Interviewer: The target is a DUF4412 domain-containing protein from Alcaligenaceae, with this sequence: MNHLSLAMRAVLLTVTLSPLYAWAAGTATITIGGDSNTMSWLNSNTIRFDMPSTDGSYMISRDGKAYMVSTEAAGGMPPVMEIGGMMQGFSEAVNSDEGGKTSPLAMRITAINAIGKKETVAGIDGEVYELTTTDQQGKSQTMQAVLTDDPLAIEMTDAYLALSETMVGAERVAEFKNALSEGKRGLLRMGDDMVVQSIAANPPTADSFELPSKPVNMGDMMRKMMKQSQ

The starting nanobody is: QVQLVESGGGLVQAGGSLRLSCAASRSNVRIISFGWYRQAPGKQRELVADINIKGSTNYADSVKGRFTIARDNAKNTAYLQMNSLKPEDTAVYYCNAFRYNGVPGWLWGQGTQVTVSS

Designer: Every structure and outcome here comes from a computed prediction of the interface, not from measurement.

Interviewer: With residues numbered sequentially along each chain, does the binder's R26I mutant gain or lose predicted affinity?

Designer: It loses predicted affinity, so the starting design remains the running best. Binder Arg26, in CDR1, forms a salt bridge with target Asp35. Uncharged isoleucine finds no lasting contact, which probably explains the loss. Binder Arg45 also stops touching target Ala74.

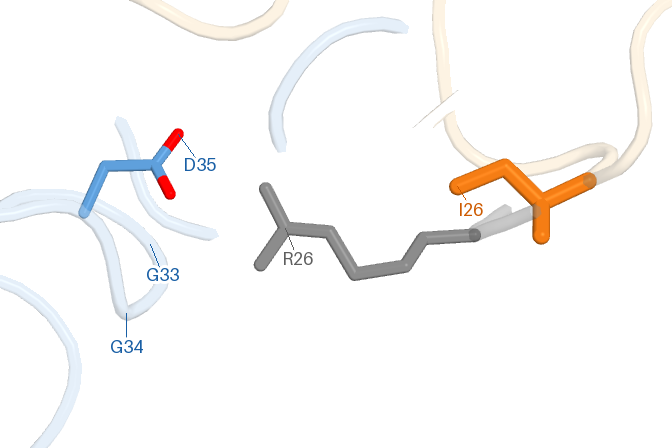
R26I is shown with the old side chain in gray, the new one in orange, and target Gly33, Gly34 and Asp35 in blue. Only one of the repeated predictions is pictured each time, with dashes for its possible hydrogen bonds; the text counts only contacts that most of the models share.

Interviewer: Is R26D together with G102K beneficial, detrimental or neutral?

Designer: Strongly detrimental in the prediction, with no reliable binding pose. Aspartate could repel target Asp35, while lysine could crowd the spot where the backbone of CDR3's Gly102 hydrogen-bonds to target Tyr160. This mutant cannot separate the two effects.

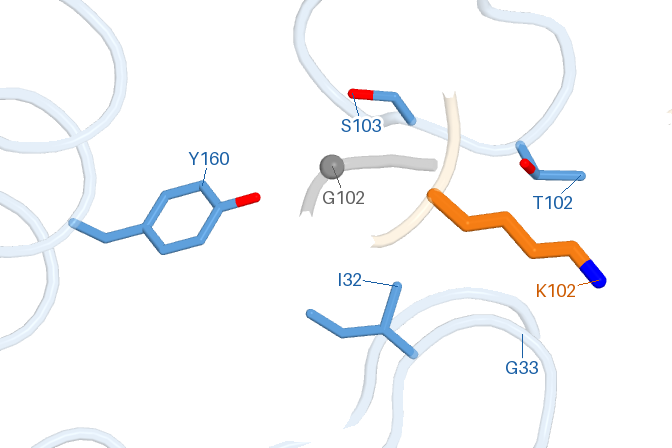
G102K is shown with target Ile32, Gly33, Thr102, Ser103 and Tyr160.

Interviewer: Does P104I give better predicted affinity than the running best has?

Designer: No, far poorer predicted affinity. Binder Pro104, in CDR3, nestles against target Met59, Met68, Ile83 and Met167, whereas the mutant cannot be placed with confidence. Isoleucine is also hydrophobic, so proline's compact ring and restricted backbone may be what matters.

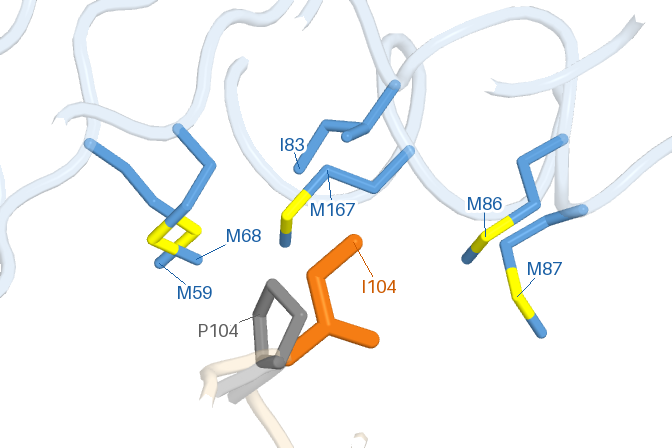
P104I is shown among target Met59, Met68, Ile83 and Met167.

Interviewer: I'm curious whether I32L leaves the target bound more firmly in the model.

Designer: Yes, it is modelled as more firmly bound, and this mutant becomes the running best. In CDR1, binder Ile32 touches target Met86 and Phe90. Leucine keeps Phe90 and trades Met86 for Met87 and Val94, suggesting that branching farther from the backbone suits this helical surface. Binder Arg30 also gains contact with target Ala93 and a hydrogen bond to the backbone of target Glu98.

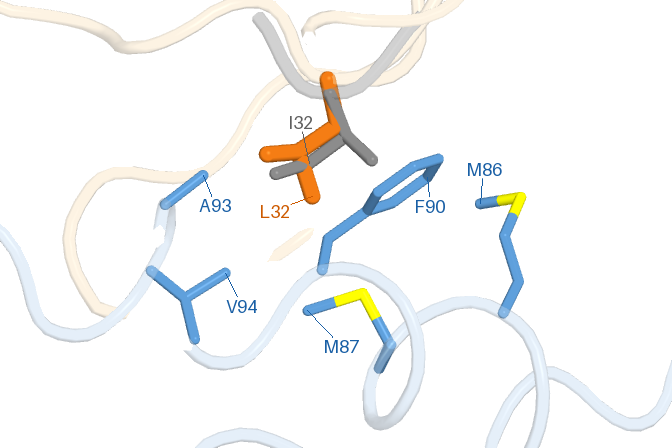
I32L is shown beside target Met86, Met87, Phe90 and Val94.

Interviewer: Is predicted binding better after R99H with P104S, or not?

Designer: It is predicted to be much worse, and the pose is uncertain. In CDR3, Arg99 makes a salt bridge with target Asp35 and a hydrogen bond to target Ser53, which the shorter, mostly neutral histidine may struggle to keep. Serine, meanwhile, puts a polar group where binder Pro104 meets target methionines. Either edit could be responsible, or both.

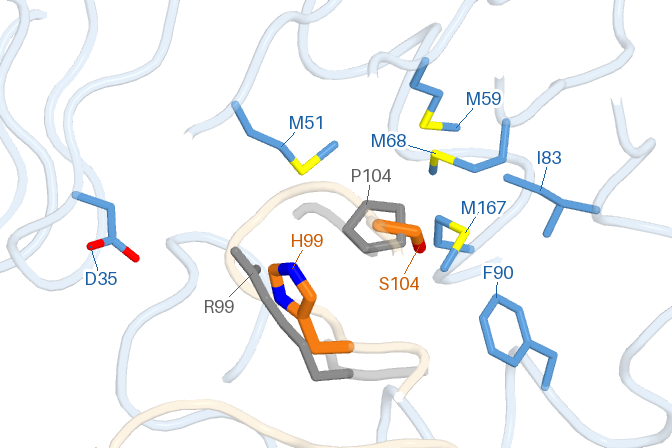
R99H and P104S are shown with target Asp35, Met59, Met68 and Met167.

Interviewer: What consequence does F98I have for modelled binding?

Designer: Modelled binding becomes far weaker. Binder Phe98, in CDR3, lies against target Met68, Ile83, Met86 and Met87, but no dependable pose emerges with isoleucine. Methionines pack well around aromatic rings, and a smaller, branched side chain probably fills this space poorly.

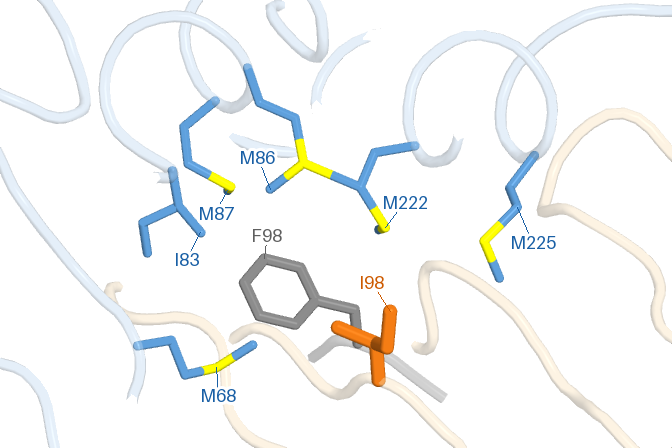
F98I is shown among target Met68, Ile83, Met86 and Met87.

Interviewer: Is the Y100A mutant expected to gain or lose affinity?

Designer: It is expected to lose a great deal. Binder Tyr100, also in CDR3, rests on target Met87, Val94 and Met167. The mutant has no trustworthy pose, plausibly because alanine's methyl group cannot span that hydrophobic patch.

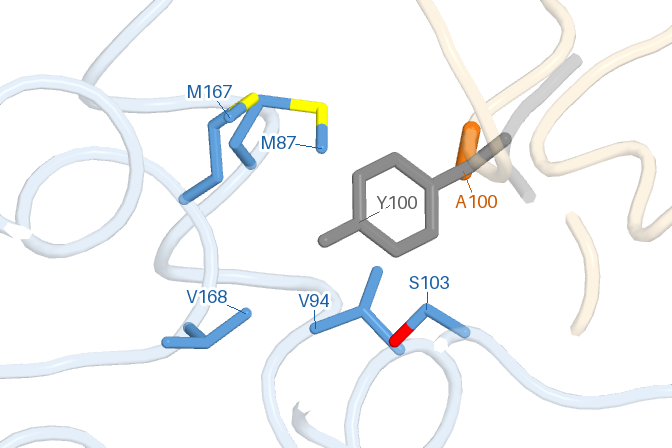
Y100A is laid onto the earlier design's pose, with target Met87, Val94, Met167 and Val168.

Interviewer: Which label fits Y100T: beneficial, detrimental or neutral?

Designer: Detrimental, by a large predicted margin. Threonine offers a hydroxyl and more bulk than alanine, yet the binder's placement is again uncertain. Together, these mutants suggest that reaching target Met87, Val94 and Met167 takes something like tyrosine's large ring.

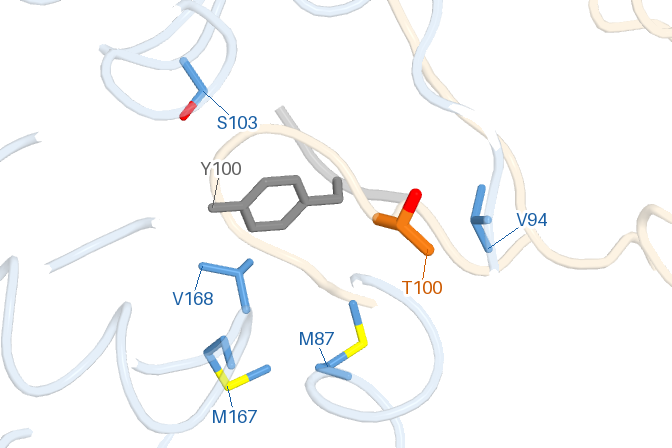
Y100T is shown with target Met87, Val94, Met167 and Val168.

Interviewer: Does F98G improve computed affinity over the running best?

Designer: No, computed affinity is far poorer, and the pose is unresolved. Glycine removes the side chain that meets target Met68, Ile83, Met86 and Met87, and may loosen the backbone too. Since isoleucine also fares badly here, the missing ring is the simplest shared explanation.

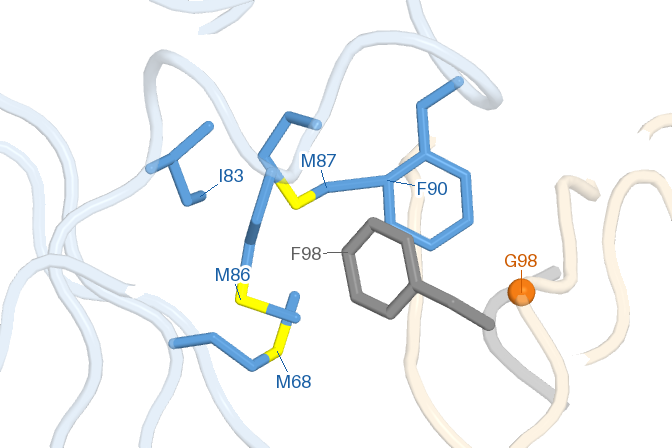
F98G is shown with target Met68, Ile83, Met86, Met87 and Phe90.

Interviewer: Would R26W with L32P be expected to hold the target more firmly?

Designer: No, much less firmly by prediction, with no credible pose. Tryptophan cannot replace binder Arg26's salt bridge to target Asp35. Proline may distort CDR1 where Leu32 meets target Met87, Phe90 and Val94. How much each edit contributes is unknown.

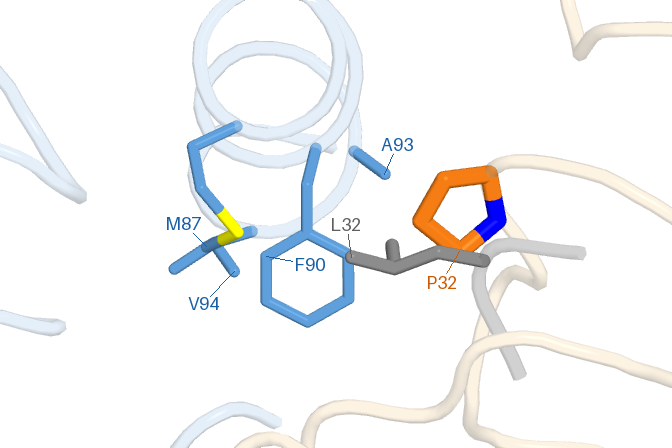
L32P is shown beside target Met87, Phe90, Ala93 and Val94.

Interviewer: Is modelled binding better after W106A?

Designer: No, it is modelled as far worse. Binder Trp106, in CDR3, contacts target Met68, Met77, Met81 and Met218, and its backbone hydrogen-bonds to that of target Asp55. The mutant cannot be positioned reliably. Alanine could in principle keep the backbone bond, so lost side-chain packing is the likelier cause.

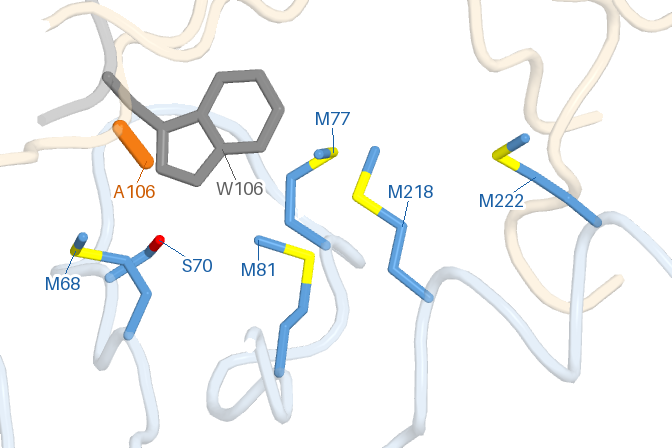
W106A is shown among target Met68, Met77, Met81 and Met218.

Interviewer: What does G102V do to predicted binding?

Designer: Predicted binding becomes much weaker, leaving the pose in doubt. Binder Gly102 brings its backbone close enough to hydrogen-bond with target Tyr160. Valine may not fit there, or may resist the turn that glycine allows. That agrees with the earlier mutant carrying G102K, and here the position is isolated.

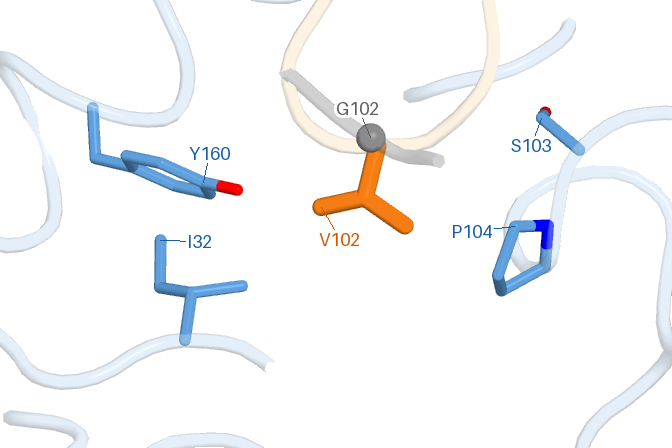
G102V is shown with target Ile32, Ser103, Pro104 and Tyr160.

Interviewer: Does the Y59K mutant gain or lose computed affinity?

Designer: Neither; computed affinity is about the same, and the edit is not carried forward. Binder Tyr59, in CDR2, only grazes target Met226, and lysine makes no consistent contact. There seems to be little at stake at this edge of the interface.

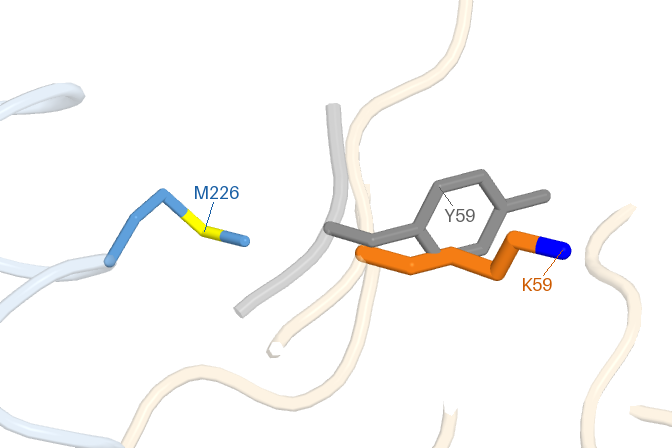
Y59K is shown near target Met226.

Interviewer: Would you call R26Y beneficial, detrimental or neutral?

Designer: Detrimental, according to the prediction. Tyrosine merely brushes target Asp35, where arginine makes a salt bridge, so as with isoleucine the missing charge probably matters. Elsewhere, binder Leu47 gains contact with target Met222, but binder Gln1 leaves target Ser53 and binder Gly102 loses its hydrogen bond to target Tyr160.

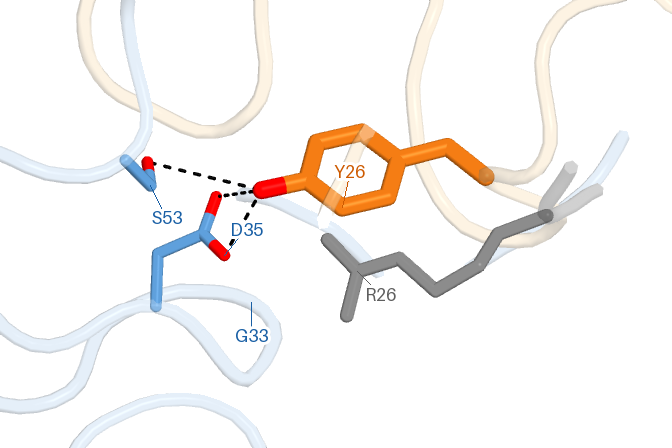
R26Y is shown with target Gly33, Asp35 and Ser53.

Interviewer: Does S33I with N101Y give better predicted affinity than the running best has?

Designer: Yes, better predicted affinity, and both edits join I32L in the running best. In CDR1, Ser33 has no stable contact, whereas isoleucine reaches target Phe90. In CDR3, Asn101 hydrogen-bonds to target Asp35; tyrosine instead bonds to target Asp193 and lies along target Ile32, Gly33, Lys101, Thr102 and Ser103.

Neighbouring contacts adjust too. Binder Arg26 gains a hydrogen bond to the backbone of target Gly33, while binder Arg30 swaps its bond to the backbone of target Glu98 for a salt bridge with that residue. Both edits add packing that could help, so neither can take the credit alone.

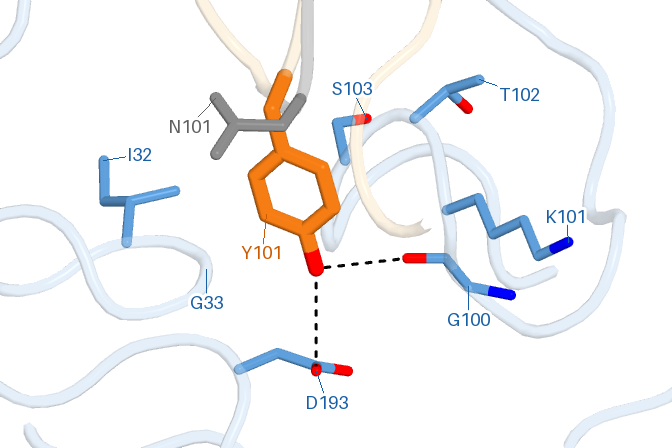
N101Y is shown with target Ile32, Gly33, Lys101, Thr102, Ser103 and Asp193.

Interviewer: I wonder whether W106F leaves the target more firmly bound in the prediction.

Designer: Yes, firmer binding is predicted, and the running best takes on W106F. Binder Trp106 at this stage touches target Met77, Met81 and Met218. Phenylalanine exchanges Met77 for Met68 and keeps the backbone hydrogen bond with target Asp55.

Among other shifts, binder Ile33 gains target Met222, while binder Phe98 loses target Met68 and Met86. The smaller ring may fit the methionines better while retaining bulk that alanine lacks, though these mixed contact changes do not settle the reason.

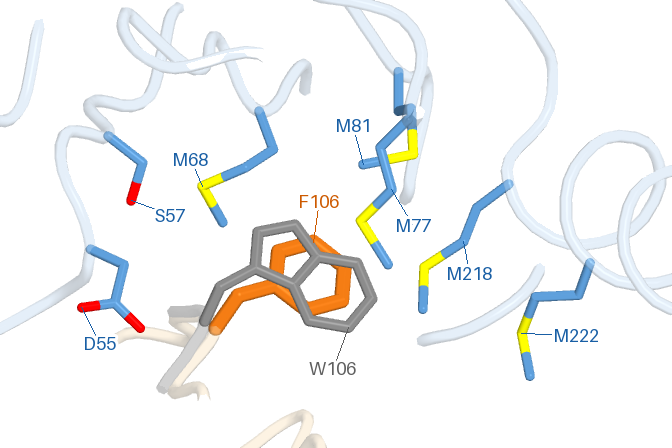
W106F is shown with target Asp55, Met68, Met77, Met81 and Met218.

Interviewer: Is computed binding better after G105R, or not?

Designer: It is computed to be far worse. Binder Gly105, in CDR3, only skims target Thr54 and Met68. Arginine forms a salt bridge with target Asp35, hydrogen-bonds to target Asn37 and touches target Met51, but the binder shifts position. Despite some new packing elsewhere, binder Arg26 loses its bonds to target Gly33 and Asp35, and binder Arg30 loses its bond to target Ala93. Accommodating arginine apparently costs more than its contacts return.

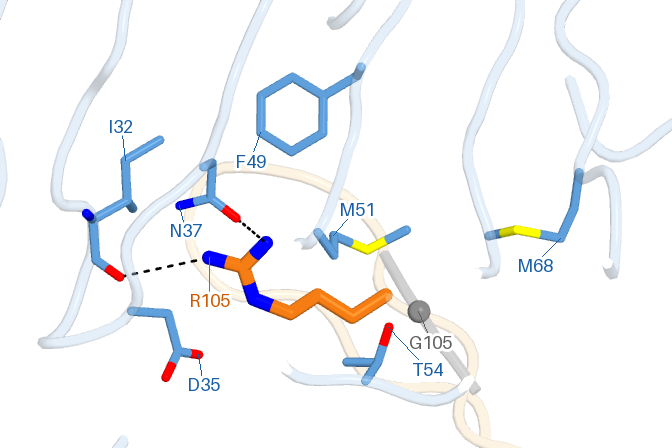
G105R is shown with target Asp35, Asn37, Met51, Thr54 and Met68.

Interviewer: Which design comes out best overall?

Designer: The one carrying I32L, S33I, N101Y and W106F. It is predicted to bind far better than the start, with a confidently modelled interface. Its sequence is: QVQLVESGGGLVQAGGSLRLSCAASRSNVRILIFGWYRQAPGKQRELVADINIKGSTNYADSVKGRFTIARDNAKNTAYLQMNSLKPEDTAVYYCNAFRYYGVPGFLWGQGTQVTVSS

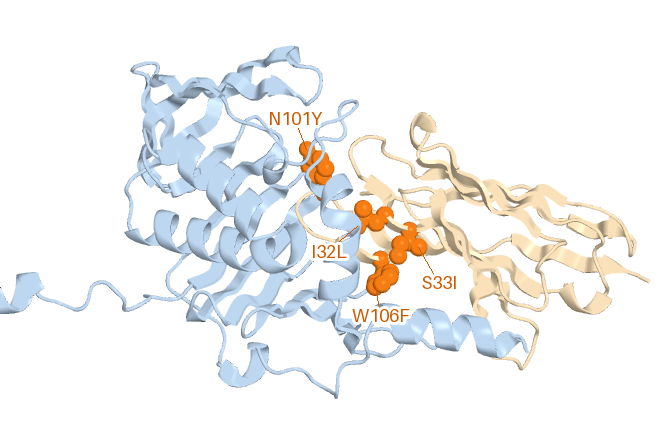
The whole final complex is shown with the target in pale blue, the binder in pale orange and the side chains that differ from the start as orange spheres.

Interviewer: What does this target want from a binder?

Designer: The predictions favor a hydrophobic CDR3 shaped to a methionine-rich surface. On the binder, that means aromatic rings at Phe98 and Tyr100, proline at 104, and phenylalanine ahead of tryptophan at 106. Glycine is favored at 102 and 105, where room or backbone freedom seems important.

In CDR1, they favor Leu32 against the target helix around Phe90, and the positive charge of Arg26 beside target Asp35. Binder Ile33 and Tyr101 are favored as a pair, extending the packing onto that helix and the target loop around Thr102.

They argue against removing the charge at 26, replacing the rings at 98, 100 or 106 with smaller nonaromatic side chains, giving up Pro104, or adding bulk at the two glycines. Even a new salt bridge can accompany weaker predicted binding when established contacts are lost.